Student: The target is a Microvirga protein containing an RNA polymerase alpha subunit C-terminal domain: MPNHYQERWEGPIGGLRLPFAAWKCLQDEGIKTIDQLKAKADRLEKFVGIGPRLAHIIRQELARMEAAERQTSDEA

The starting binder is an antibody Fv, numbered sequentially along each chain: VH: EVQLVESGGGLVQPGRSLKLSCLASGSSFSSRSMKWIRQAPGKGLEWVASINRYEGNTYYADTVKGRFTISRDNARNTLYLQMTSLRSEDTALYYCAADGAKEIFEPFPFWGPGTVVTVSS VL: EIVLTQSPTTMAASPGEKVTLNCLASSSVPFMTWYQQKSGASPKLWIYGTSDLASGVPNRFSGSGSGTSYSLAISSMEAEDVATYYCLHLDSNNRLTFGAGTKLELK

How does it sit on the target?

Tutor: The predictions cannot place it reliably. All structures and binding effects here come from computation, not measurement.

Student: Does the variant with VH Gly100Ser and VL Asn94Arg weaken or strengthen association?

Tutor: It is predicted to strengthen it, and becomes the baseline. A pose emerges with Ser100, in CDR-H3, grazing target Ile13. Arg94, in CDR-L3, lies against target Arg17 despite their like charges. Neither contact clearly explains the gain.

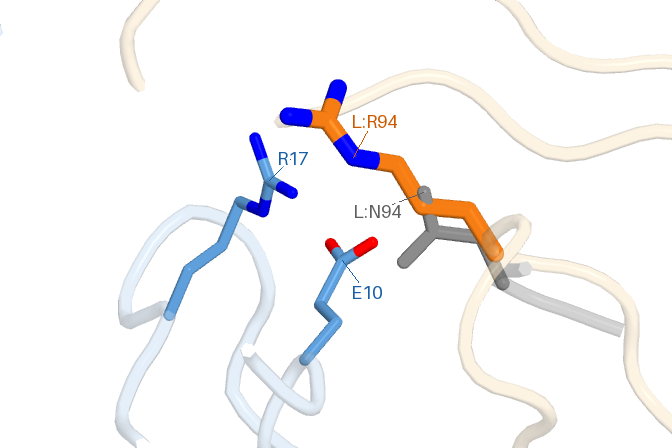
VL Asn94Arg near target Glu10 and Arg17, with the old side chain gray, the new orange and target residues blue. In every panel, a dashed line is a polar contact in that particular model; a bond that most other predictions lack is treated as absent in the text.

Student: Would VH Pro107Phe damage the interface?

Tutor: No, it likely benefits binding greatly, and is carried forward. In CDR-H3, proline touches target Pro12, while phenylalanine covers Gly11 too. A flat ring plausibly suits the exposed backbone of this loop. Elsewhere, VL gains contacts with target Trp9 and Phe20, while VH loses some, including a salt bridge to target Arg64.

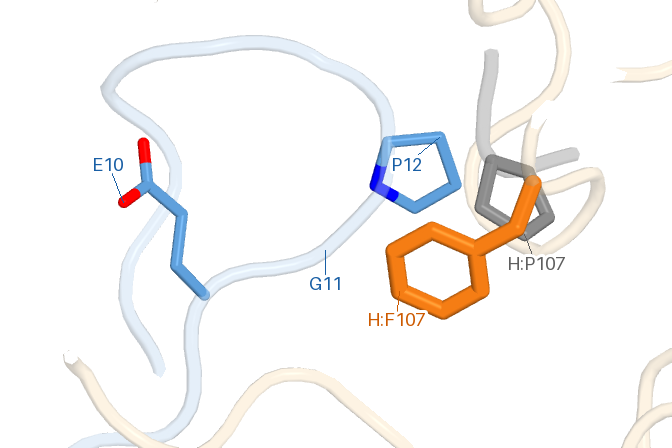
VH Pro107Phe with target Glu10, Gly11 and Pro12.

Student: Tell me whether VH Glu106Gly leaves binding better or worse.

Tutor: Far worse, by prediction. The glutamate only brushes target Pro12, yet with glycine no reliable pose remains. That contact explains little; perhaps glycine makes CDR-H3 too flexible.

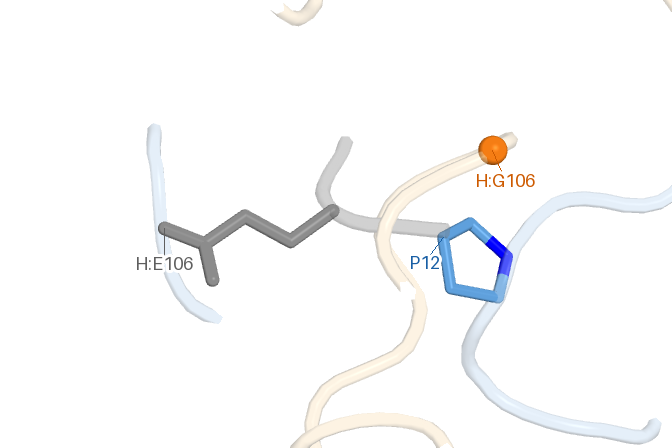
VH Glu106Gly, laid onto the baseline's pose, with target Pro12.

Student: Do VH Pro109Lys, VL Arg94Asn and VL Leu96Phe make a weaker binder?

Tutor: No, a stronger one in the model, and the new baseline. Arg94 has no stable contact by now, whereas the restored asparagine hydrogen-bonds to target Glu10. The other edits, in CDR-H3 and CDR-L3, make no lasting contact before or after. VH Tyr54 and VL Leu90 gain hydrogen bonds to target Glu69 and Trp9, though other VL packing on Trp9 goes. No single edit can take the credit.

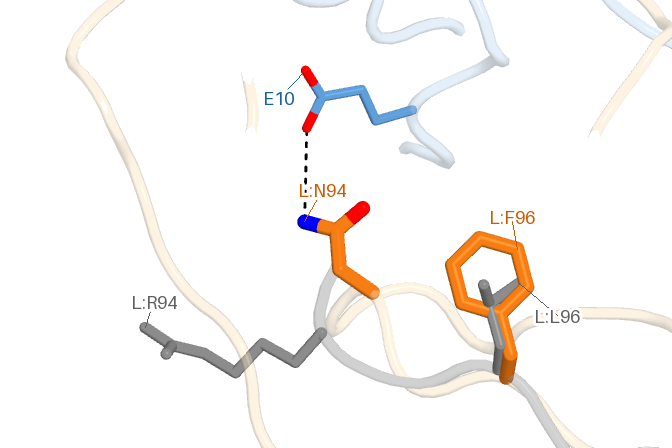
VL Arg94Asn and Leu96Phe with target Glu10.

Student: Do VH Lys102Gly and Glu103Pro weaken or strengthen association?

Tutor: They are expected to weaken it sharply, leaving the pose uncertain. In the baseline's CDR-H3, Lys102 forms a backbone-to-backbone hydrogen bond with target Ile34, and Glu103 skims Pro12, Ile13, Lys32 and Thr33. Flexible glycine beside rigid proline may distort that pairing.

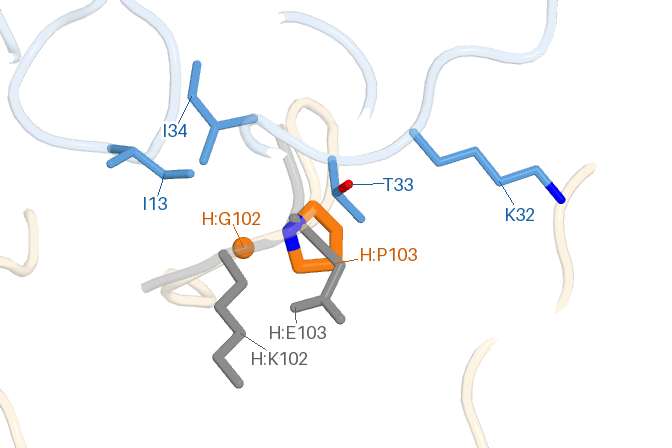
VH Lys102Gly and Glu103Pro with target Ile13, Lys32, Thr33 and Ile34.

Student: Would VL Gly49Thr with Asp91Trp damage the interface?

Tutor: Yes, binding likely suffers badly. Gly49, in CDR-L2, hydrogen-bonds through its backbone to target Gln27, and Asp91, in CDR-L3, lightly touches target Trp9. The variant has no dependable pose, perhaps because one or both larger side chains lack room.

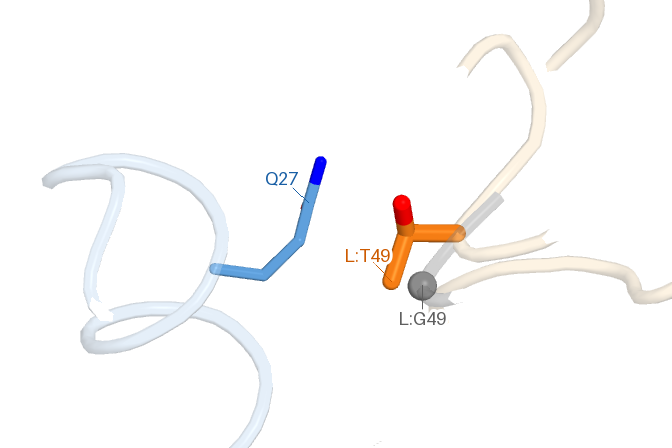
VL Gly49Thr with target Gln27.

Student: Is binding better or worse with VH Glu55Gly, Glu103Gln and Phe107Asn?

Tutor: Much worse, the model says, with no settled pose. Glu55, in CDR-H2, gives up the baseline's salt bridge to target Arg64, and Phe107 its cover of Gly11 and Pro12. Either loss could matter, while Glu103 has only glancing contacts to lose.

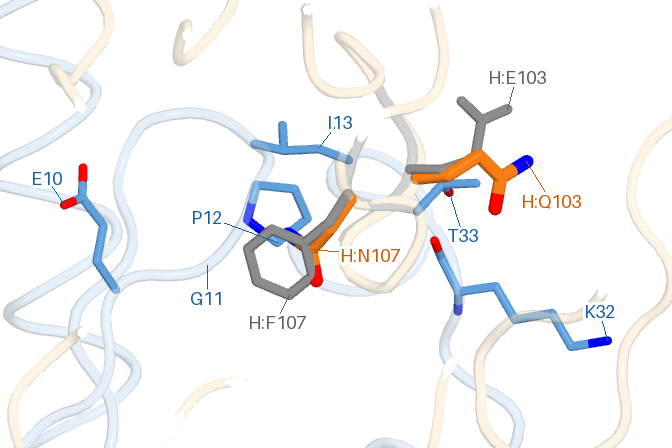
VH Glu103Gln and Phe107Asn with target Glu10 through Ile13, Lys32 and Thr33.

Student: Do VH Ser100Asp and Glu106Phe make a weaker binder?

Tutor: Yes, far weaker in prediction. Before and after, position 100 grazes target Pro12 and Ile13, and position 106 grazes Pro12. VH Lys102 even gains a salt bridge to target Asp35, so the contacts do not explain the drop.

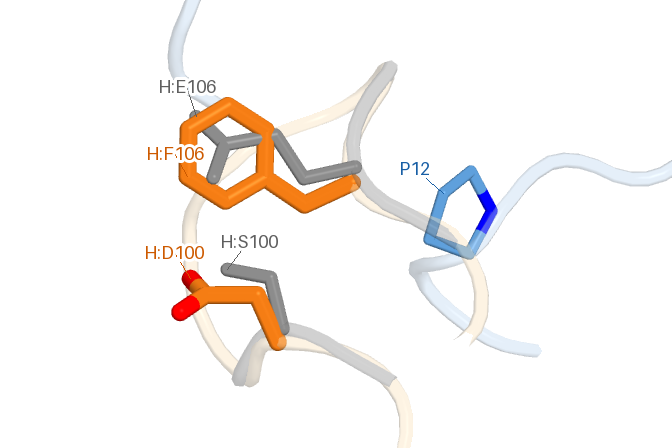
VH Ser100Asp and Glu106Phe with target Pro12.

Student: Does VH Lys102Gly with Phe107Ala weaken or strengthen association?

Tutor: It weakens the modelled association. Gly102 keeps the backbone bond to target Ile34, so that bond does not require lysine. Ala107 reaches target Pro12 but not Gly11. VH Arg53 shifts toward target Ile13 and Gly14, and both it and VH Tyr54 lose their bonds to Glu69. The missing ring is a plausible cause, though not isolated here.

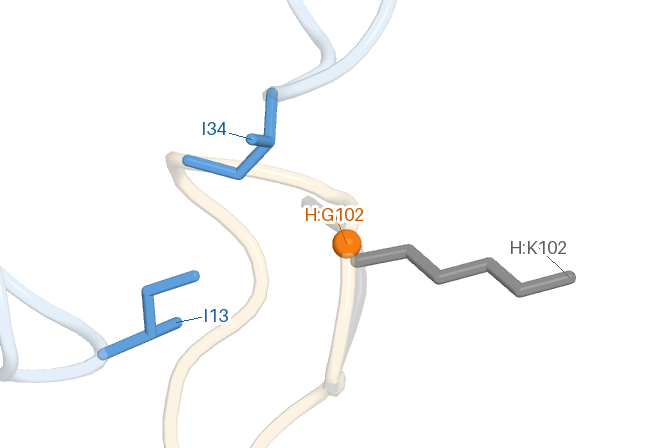
VH Lys102Gly with target Ile13 and Ile34.

Student: Would VH Phe105Asn, VL Val29Leu and VL Leu90Phe damage the interface?

Tutor: Yes, binding likely suffers severely, and the pose becomes unreliable. Phe105, in CDR-H3, rests against target Trp23, Leu26 and Gln27, a largely nonpolar helical patch that asparagine should suit poorly. Val29, in CDR-L1, brushes target Phe20, and Leu90, in CDR-L3, packs and hydrogen-bonds with Trp9, so those edits may contribute too.

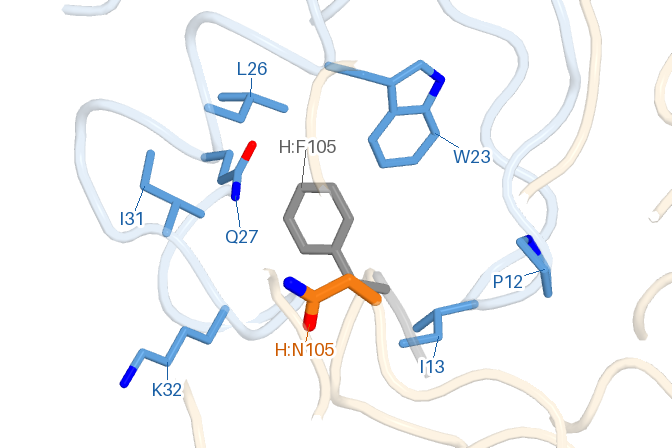
VH Phe105Asn with target residues including Trp23, Leu26 and Gln27.

Student: Is VH Phe105Leu better or worse than the baseline?

Tutor: Worse, as computed. Leucine still meets target Trp23 and Gln27 but misses Leu26. Being hydrophobic seems insufficient without the ring's reach.

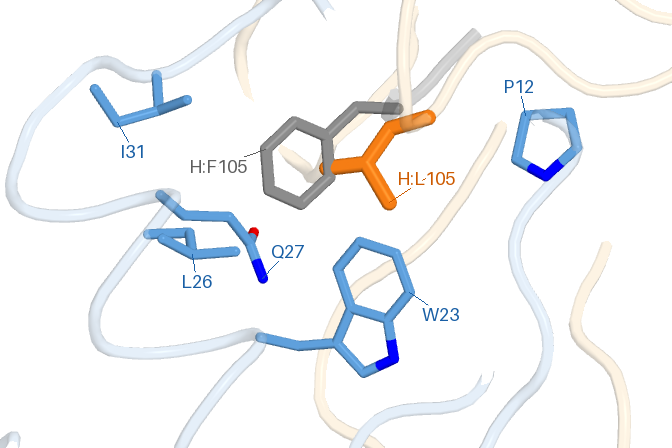
VH Phe105Leu with target Pro12, Trp23, Leu26, Gln27 and Ile31.

Student: Do VH Tyr59Pro and VL Val29Tyr make a weaker binder?

Tutor: No, predicted binding is about unchanged, so the baseline stays. Position 59, in CDR-H2, loses a faint touch on target Glu10. Position 29 trades its brush with target Phe20 for packing against Trp9. CDR-H2 gains packing elsewhere, but VH Tyr54 loses its hydrogen bond to target Glu69. These changes may cancel.

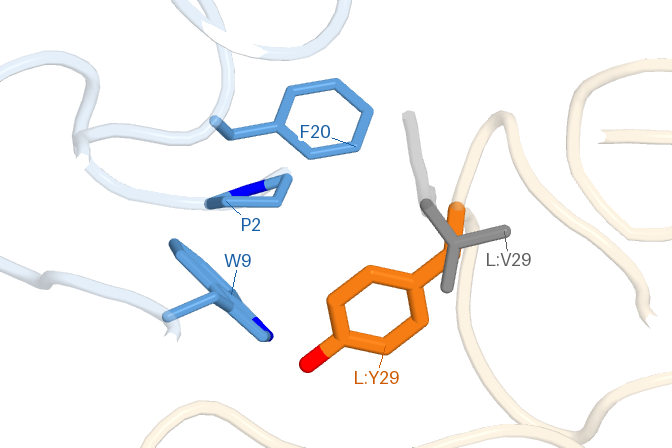
VL Val29Tyr with target Pro2, Trp9 and Phe20.

Student: Does VL Asp52Tyr weaken or strengthen association?

Tutor: Neither, by prediction, and it is not kept. In CDR-L2, aspartate forms a salt bridge with target Lys32. Tyrosine instead lies along that lysine and hydrogen-bonds to the backbone of target Gln27, apparently an even trade.

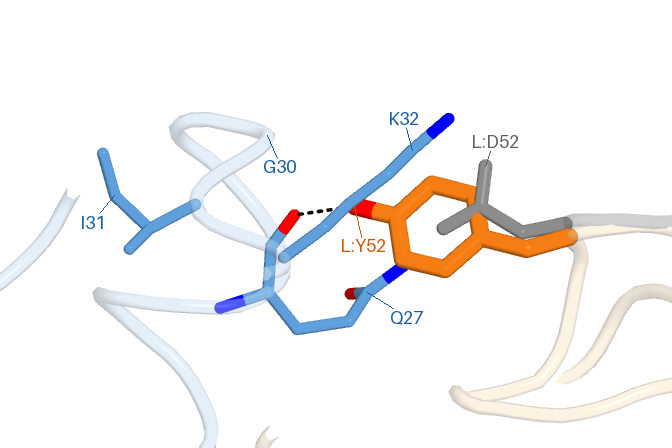
VL Asp52Tyr with target Gln27, Gly30, Ile31 and Lys32.

Student: Would VH Asn52Tyr, VH Ser100Ile and VL His89Ile damage the interface?

Tutor: Yes, binding likely suffers heavily. In CDR-H2, position 52 swaps a hydrogen bond to target Glu10 for packing. Position 100 and CDR-L3 position 89 lose light contacts with target Pro12, Ile13 and Trp9. The hydrogen bonds from VH Tyr54 and VL Leu90 also go, and new packing elsewhere apparently cannot compensate.

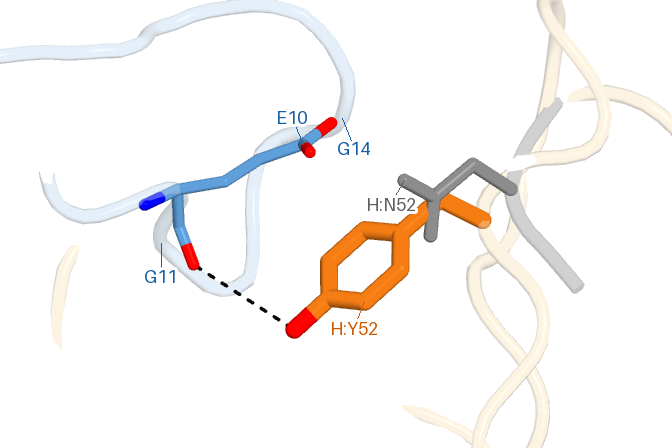
VH Asn52Tyr with target Glu10, Gly11 and Gly14.

Student: Does VH Phe107Gly leave binding better or worse?

Tutor: Far worse, in the model. Without the ring over target Gly11 and Pro12, this position merely skims Pro12 and Ile13. VH Arg53 and Asp99 shift toward Ile13, losing their holds on target Glu69 and Pro12. The ring may therefore also keep the surrounding contacts in place.

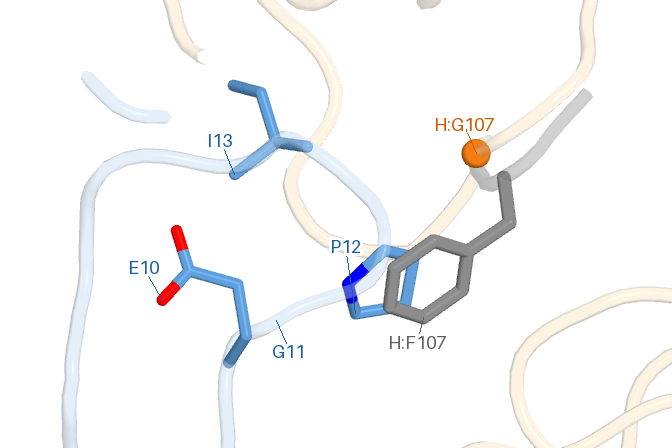
VH Phe107Gly with target Glu10, Gly11, Pro12 and Ile13.

Student: Which design is best overall?

Tutor: The one carrying VH Gly100Ser, Pro107Phe and Pro109Lys plus VL Leu96Phe, with VL Asn94 restored. It has a confident pose and is predicted to bind far better than the start: VH: EVQLVESGGGLVQPGRSLKLSCLASGSSFSSRSMKWIRQAPGKGLEWVASINRYEGNTYYADTVKGRFTISRDNARNTLYLQMTSLRSEDTALYYCAADSAKEIFEFFKFWGPGTVVTVSS VL: EIVLTQSPTTMAASPGEKVTLNCLASSSVPFMTWYQQKSGASPKLWIYGTSDLASGVPNRFSGSGSGTSYSLAISSMEAEDVATYYCLHLDSNNRFTFGAGTKLELK

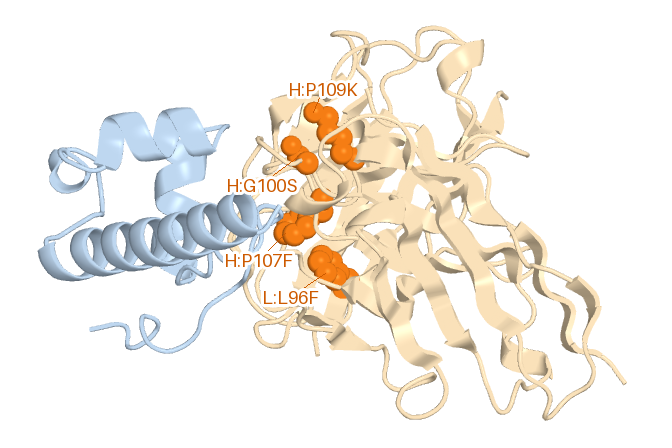
The final complex, target pale blue and binder pale orange, with side chains that differ from the start as orange spheres.

Student: What does this target want from a binder?

Tutor: The predictions chiefly favor aromatic rings in CDR-H3: VH Phe107 over target Gly11 and Pro12, and VH Phe105 against Trp23, Leu26 and Gln27. Nearby, VH Ile104 packs against target Trp23 and Ile31 through Ile34, while the backbones of VH 102 and 104 pair with Ile34 and Lys32. VL Ser28, Pro30 and Phe31 together cover target Phe20, Trp23 and Lys24, and VL Leu90 covers Trp9.

Around this core, the favored design matches polar partners, though most are not tested singly. VH Asn52 and VL Asn94 meet target Glu10, VH Arg53 and Tyr54 meet Glu69, and VH Glu55 meets Arg64. VL Ser92 bonds to target Glu7, and the VL Gly49 backbone to Gln27. Beside target Lys32, VL 52 accepts aspartate or tyrosine.

The predictions argue against shrinking either CDR-H3 ring or placing glycine at VH 106. Less certainly, since those edits come in groups, they discourage proline at VH 103 and added bulk at VH 52 or VL 49, 90 and 91.